# Nanobody designs against a Bacillales DUF3006 domain-containing protein

Target, the DUF3006 domain-containing protein: MGVIFTDYGIEISIENGRYFLNYDEGELVPQFRTIEITFEEAEKAKLSPKDAYEVIIAFQNKELREKMKNNE

Starting nanobody (numbered sequentially along the chain): QVQLQESGGGLVQAGESLRLSCAASGGTSSILKMGWFRQAPGKEREFVASIFWLDGSTYAMDFVKGRFTISRDNSKNTLYLQMNSLKPEDTAVYYCAAQTGISFSNGEKGFDYWGQGTQVTVSS

Backbone model:
Amino acid sequence: MGVIFTDYGIEISIENGRYFLNYDEGELVPQFRTIEITFEEAEKAKLSPKDAYEVIIAFQNKELREKMKNNE
Amino acid sequence: QVQLQESGGGLVQAGESLRLSCAASGGTSSILKMGWFRQAPGKEREFVASIFWLDGSTYAMDFVKGRFTISRDNSKNTLYLQMNSLKPEDTAVYYCAAQTGISFSNGEKGFDYWGQGTQVTVSS
Repeated sequence: MGVIFTDYGIEISIENGRYFLNYDEGELVPQFRTIEITFEEAEKAKLSPKDAYEVIIAFQNKELREKMKNNE
Repeated sequence: QVQLQESGGGLVQAGESLRLSCAASGGTSSILKMGWFRQAPGKEREFVASIFWLDGSTYAMDFVKGRFTISRDNSKNTLYLQMNSLKPEDTAVYYCAAQTGISFSNGEKGFDYWGQGTQVTVSS
């Protein structure tokens, strides 16, 4: 695993050509989570904290939608 | 650098309301989340409520749900805390805090900038 970016509270890494983003997902206490992202999302997340936040929120919304579909 | 200034504190009687304000200046385009903390005499500072600046989503502790409402005014870079049905146990110094790095947790370590605090005193 190779870390390619660390700033403003996130970490982006590459493993076997796949991109990952690590961030604090906790509500009251820290709870770090690693999610898989695309190359395009990794490039966006490196632009600014606001861009990184948008990448994370888009993932969270997609995950929620997928969970709802799988429960049907 | 982000600077925060609280206002609106004061002395009120139990059952009354107060509205706290927190004006943000300097580097405000980098703010991702803002929140309120409070510290009563002899106690640790505790999280009260937070709001994500980008989408306005809020989170509040159970001990204030239904009584306190966190909100913002995007055009003025101002955070608010509407405190209703105040109780003597709400007496504390209230602090405004801002986060410019990514963190969804609401502990003190998740916030990078802090105001000086404003005193709220609720008499019975």

All structures and outcomes described here are model predictions, and none comes from an experiment.

## Design 1: T100K and G110K

Swapping T100K and G110K into the starting nanobody's CDR3 is predicted to boost binding. G110 has no lasting target contact, whereas K110 forms a salt bridge with target D24 and rests against target P30. K100 gives up the threonine's faint contact with target P49. The new charge pair is the likelier source of the gain, though neither swap is tested alone. This design becomes the template.

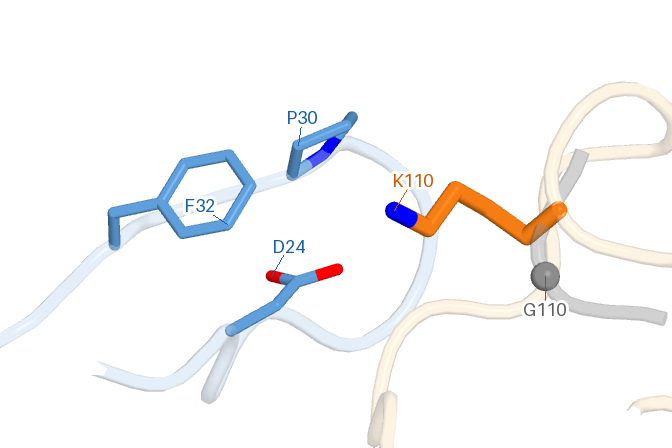
G110K near target D24, P30 and F32, with the old side chain in gray, the new one in orange and target residues in blue. Dashes in these pictures mark polar contacts in a single prediction; the description keeps to bonds found in a majority of the models.

## Design 2: D55Y, S103I and G107A

With D55Y in CDR2 and S103I and G107A in CDR3, predicted binding is much weaker than the template's. The variant cannot be placed reliably on the target. In the template, D55 hydrogen-bonds to target Y53, S103 to target D24, and the G107 backbone to target L28. Isoleucine cannot replace the serine's hydrogen bond, which may contribute. The template stays.

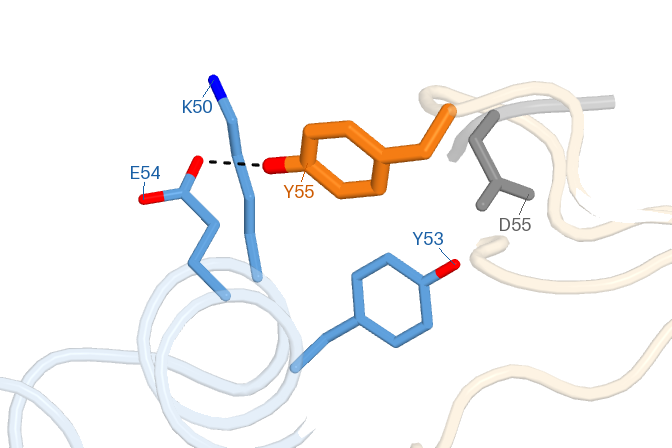
D55Y beside target K50, Y53 and E54.

## Design 3: S105R and N106P

The CDR3 swaps S105R and N106P are predicted to diminish binding sharply. No dependable binding mode emerges, and both are dropped. The template's S105 hydrogen-bonds to target D24, while the backbones of S105 and N106 pair with target G26 and E27. Proline lacks a backbone NH and arginine is far larger than serine, so either could disrupt this close pairing.

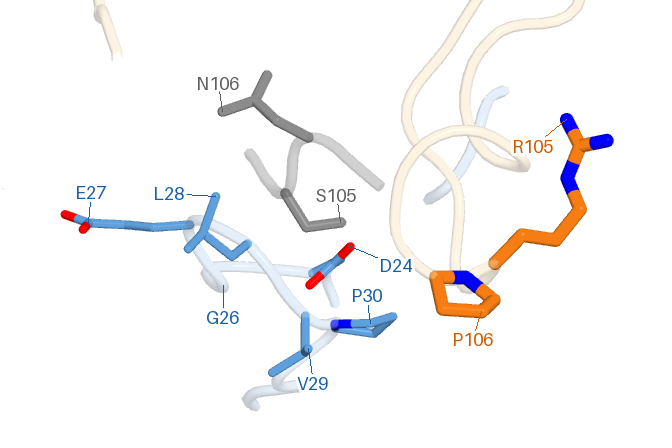
S105R and N106P, laid onto the template's pose, along target D24 and G26 to P30.

## Design 4: G107S and K110R

The design with G107S and K110R in CDR3 is predicted to bind more tightly. S107 keeps the backbone hydrogen bond to target L28 and adds contact with target P30. R110 preserves the lysine's salt bridge to target D24 and its contact with P30. The serine's added surface may explain the gain, although the swaps are not separated. Both enter the template.

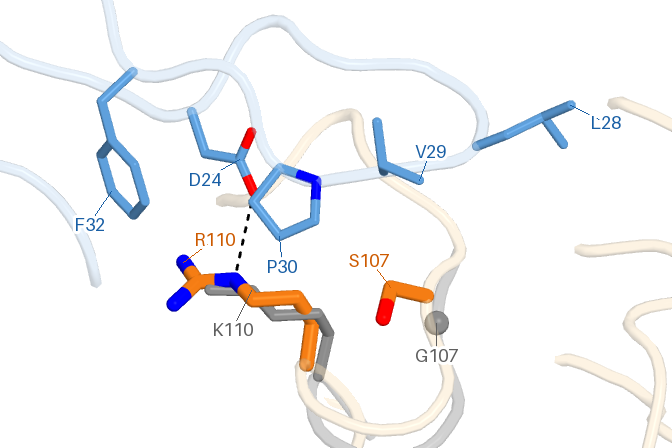
K110R and G107S near target D24, L28, V29, P30 and F32.

## Design 5: I102V and S107A

Combining I102V and S107A in CDR3 makes predicted binding far weaker. The shorter V102 keeps its contacts with target Y8 and I10 and reaches P49, but loses A52, Y53 and I56. A107 still touches target P30 but lacks the backbone bond to L28, and binder S105 loses its hydrogen bond to target D24. The loop appears to sit less snugly, and the template is unchanged.

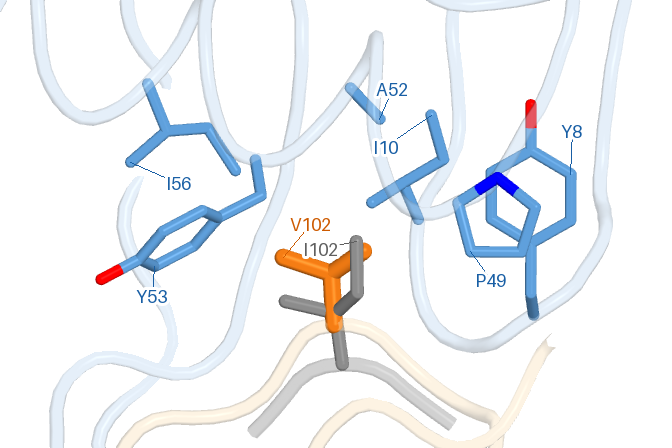
I102V among target Y8, I10, P49, A52, Y53 and I56.

## Design 6: L32R, F52L and D55E

L32R in CDR1, together with F52L and D55E in CDR2, is predicted to diminish binding greatly. The bound position becomes uncertain. In the template, L32 lies against target P49, while F52 and D55 both contact target Y53. Arginine puts a positive charge at a nonpolar contact close to target K50, a plausible but unproven cause. None of the three is kept.

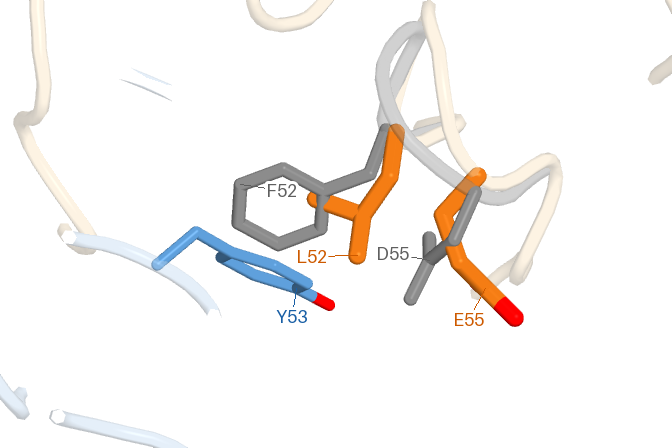
D55E and F52L, laid onto the template's pose, beside target Y53.

## Design 7: F52L, I102V and R110K

Predicted binding is stronger with F52L in CDR2 and I102V and R110K in CDR3. L52 still meets target Y53, and K110 retains the salt bridge to target D24. V102 keeps its backbone bond to target Y8 and nestles against Y8, I10, P49 and Y53, giving up A52 and I56. Binder L32 gains target K50 and Y53, and binder L54 gains target E54, while binder D55 loses Y53.

The smaller side chains may let CDR1 and CDR2 settle differently against the target helix. F52L and I102V each appeared in a much weaker design, so their effects seem to depend on the accompanying swaps. This design is the new template.

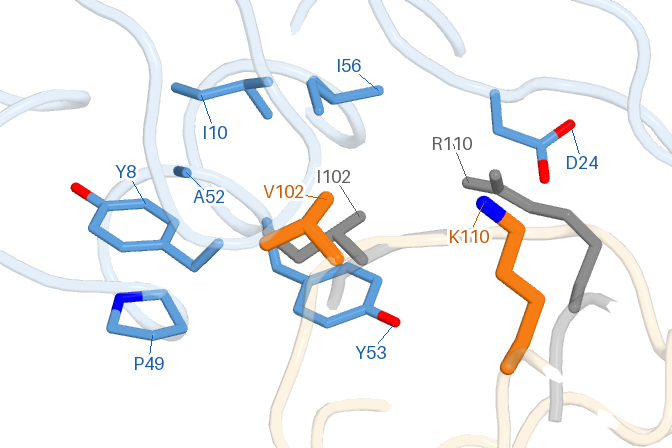
I102V and R110K with target Y8, I10, D24, P49, A52, Y53 and I56.

## Design 8: K100R, K109G and K110G

The CDR3 variant with K100R, K109G and K110G is predicted to bind much more weakly. Position 100 only grazes target P49 either way, and position 109 stays clear of the target. G110 forfeits the salt bridge to target D24 and the contact with P30, which binder S105 also loses. This mirrors design 1 and points to position 110, though two extra glycines could also loosen the loop. The template stands.

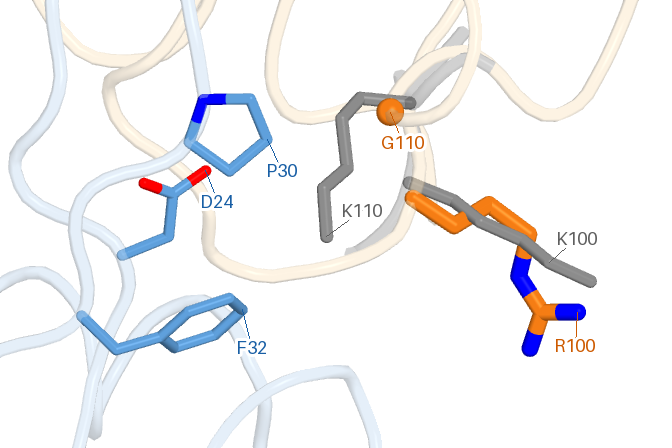
K110G and K100R, with target D24, P30 and F32 drawn.

## Design 9: V102I, F104L and N106Q

Introducing V102I, F104L and N106Q into CDR3 gives far weaker predicted binding. No reliable complex results, and the swaps are discarded. The template's F104 touches target Y23 to E25 and the helix residues Y53, I56, I57 and Q60, a site that leucine may underfill. Earlier templates accommodate I102, so F104L is more suspect, although N106Q could disturb the backbone bonds to target E27 and L28.

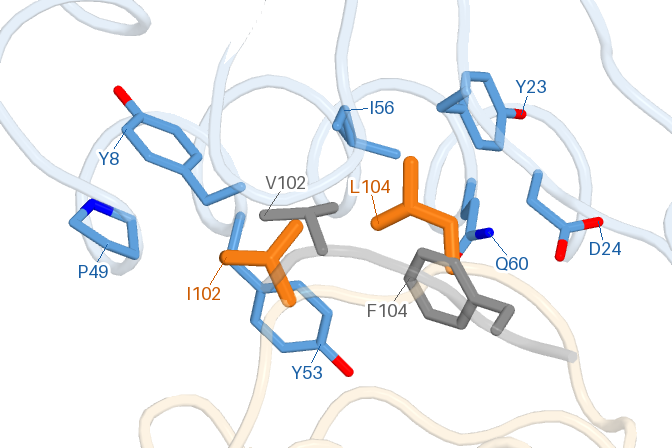
F104L and V102I among target Y8, Y23, D24, P49, Y53, I56 and Q60.

## Design 10: F104N and S105L

F104N with S105L is predicted to diminish binding severely. The model finds no convincing placement. Asparagine puts a small polar group in the largely hydrophobic site of F104, and leucine removes the S105 hydroxyl that bonds to target D24. Either could be responsible, and the template is retained.

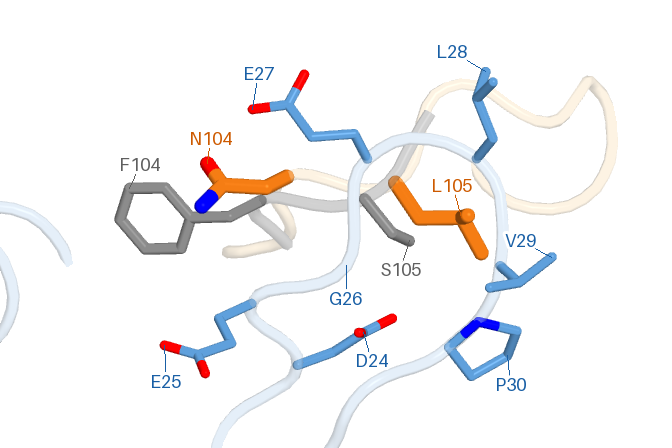
F104N and S105L along target D24 to P30.

## Design 11: L52F and F104L

For L52F plus F104L, predicted binding is much weaker. The variant has no well-defined pose and is set aside. Phenylalanine at 52 contacts target Y53 in earlier templates, so suspicion falls mainly on F104L. Hydrophobicity alone may not replace the broad ring wedged between the target's strand and helix.

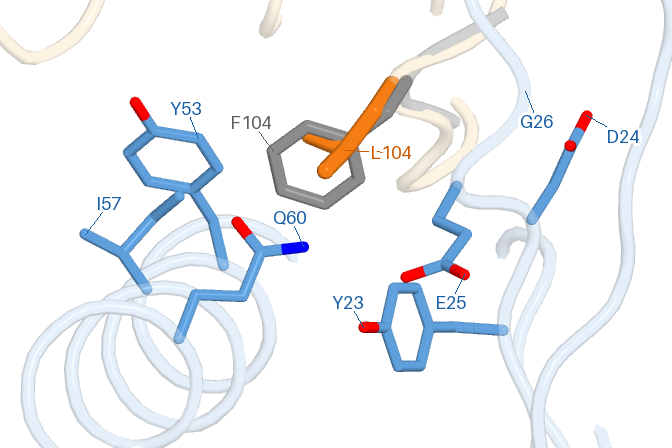
F104L near target Y23 to G26, Y53, I57 and Q60.

## Design 12: L52V and S105I

A design carrying L52V and S105I is predicted to bind far more weakly. Its placement is unresolved, and the template stays. Valine may be too short to maintain the L52 contact with target Y53. Isoleucine cannot hydrogen-bond to target D24 as S105 does, and it may crowd target G26, V29 and P30.

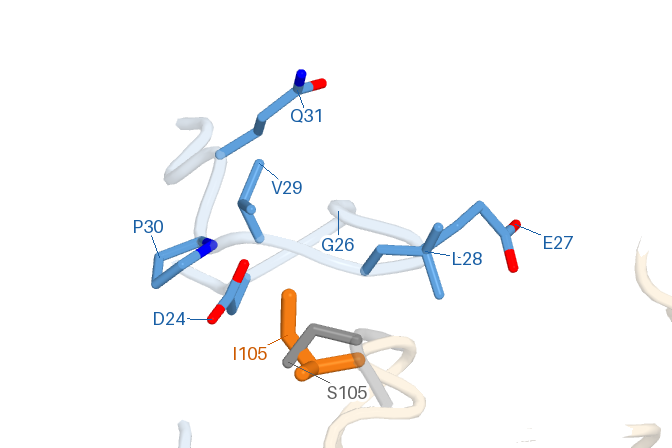
S105I beside target D24 and G26 to Q31.

## Design 13: L52F, Y59I and G101N

L52F and Y59I in CDR2, with G101N in CDR3, are predicted to diminish binding. F52 still touches target Y53, but I59 loses the tyrosine's contact with target E27. N101 meets target Y8 and gives up the glycine's backbone hydrogen bond to Y53. Binder Q99 also loses its bond to Y53, and binder L32 and L54 lose target K50 and E54, respectively. A looser hold on the helix is a likely explanation, and the swaps are not kept.

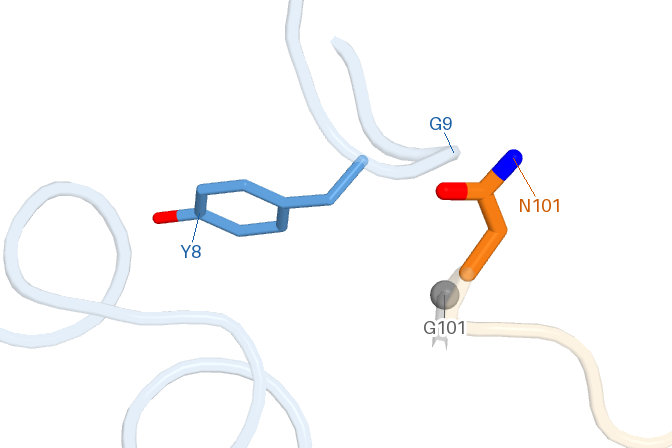
G101N next to target Y8 and G9.

## Design 14: V102A and F104G

Predicted binding is far weaker with V102A and F104G. No trustworthy pose is found. Both swaps strip hydrophobic bulk from CDR3, probably leaving gaps where V102 meets target I10 and P49 and where F104 meets target I56 and I57. The template carries on.

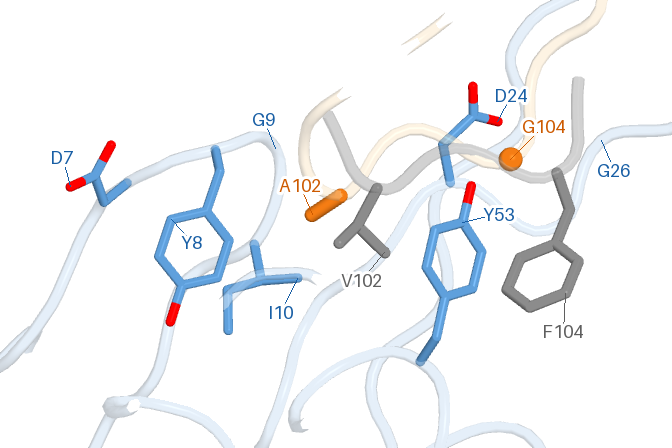
F104G and V102A, laid onto the template's pose, near target D7 to I10, D24, G26 and Y53.

## Design 15: Y59R and S105K

The pair Y59R and S105K is predicted to diminish binding markedly. The binding mode is left undetermined, and both swaps are dropped. Positive charges might seem suited here, since Y59 touches target E27 and S105 bonds to target D24. However, S105 lies close against the target loop, where a long lysine may not fit.

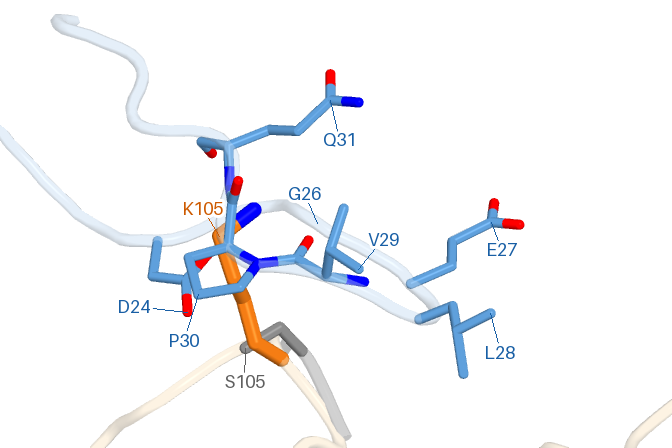
S105K, laid onto the template's pose, beside target D24 and G26 to Q31.

## Design 16: F104V and S105K

With F104V and S105K, the nanobody is predicted to bind much more weakly. It has no settled position on the target. Valine probably cannot span the F104 site from target Y23 to Q60, and lysine again displaces the compact serine. The template is unchanged.

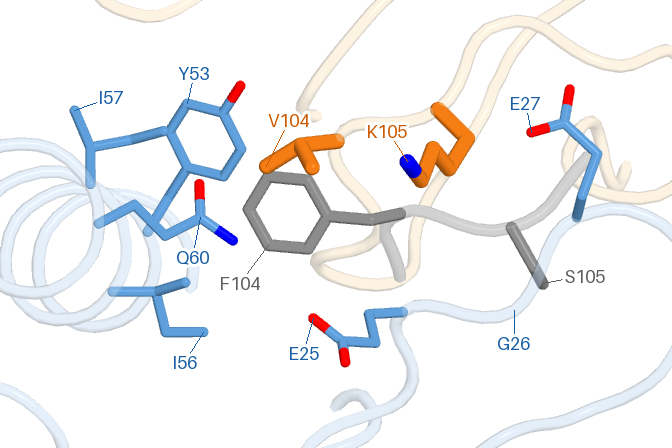
F104V and S105K near target E25 to E27, Y53, I56, I57 and Q60.

## Design 17: V102Y and S105K

V102Y combined with S105K yields far weaker predicted binding. The complex cannot be modelled with confidence, and neither swap is adopted. Tyrosine may overfill the space that V102 occupies between target Y8, I10, P49 and Y53. S105K accompanies a large loss in all its designs, however, so the tyrosine's own effect is unknown.

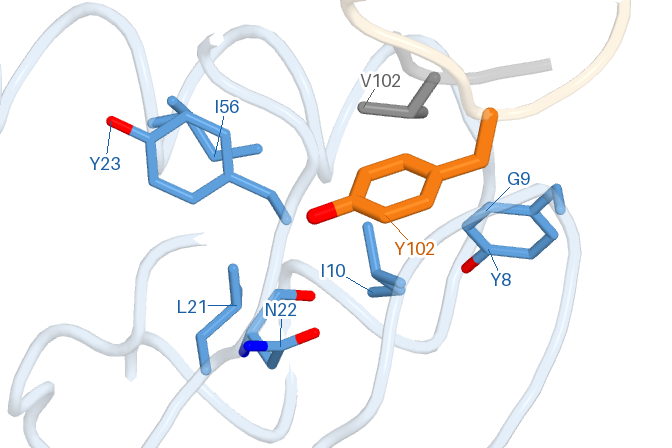
V102Y, laid onto the template's pose, near target Y8 to I10, L21 to Y23 and I56.

## The best design

Design 7 is the best overall, differing from the start by F52L, T100K, I102V, G107S and G110K. It is predicted to bind much more tightly than the starting nanobody, with moderate confidence in the modelled interface.

Final sequence: QVQLQESGGGLVQAGESLRLSCAASGGTSSILKMGWFRQAPGKEREFVASILWLDGSTYAMDFVKGRFTISRDNSKNTLYLQMNSLKPEDTAVYYCAAQKGVSFSNSEKKFDYWGQGTQVTVSS

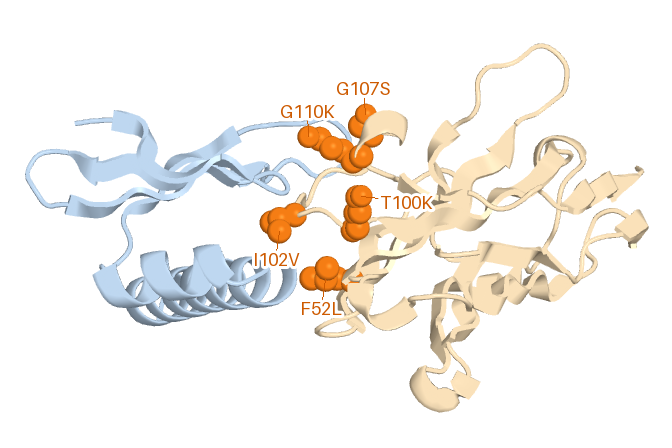
The final complex, with the target in pale blue, the binder in pale orange and side chains that differ from the start as orange spheres.

## What the predictions favor

The predictions favor a CDR3 whose backbone pairs with target Y8, D24 and G26 to L28. They favor phenylalanine at binder 104, between the target's strand and helix, and valine or isoleucine at 102, against target I10 and Y53. Target D24 is best served by serines at binder 103 and 105 and a lysine or arginine at 110. Serine at 107 adds contact with target P30.

On the target helix, the favored arrangement has leucines at binder 32, 52 and 54, with Q99 and the G101 backbone hydrogen-bonding to target Y53.

The changes to avoid are shrinking F104, enlarging S105 and removing the positive charge at 110. Every design that does one of these has much weaker predicted binding. Because the swaps always come in groups, these recurring patterns are firmer than the verdict on any single swap.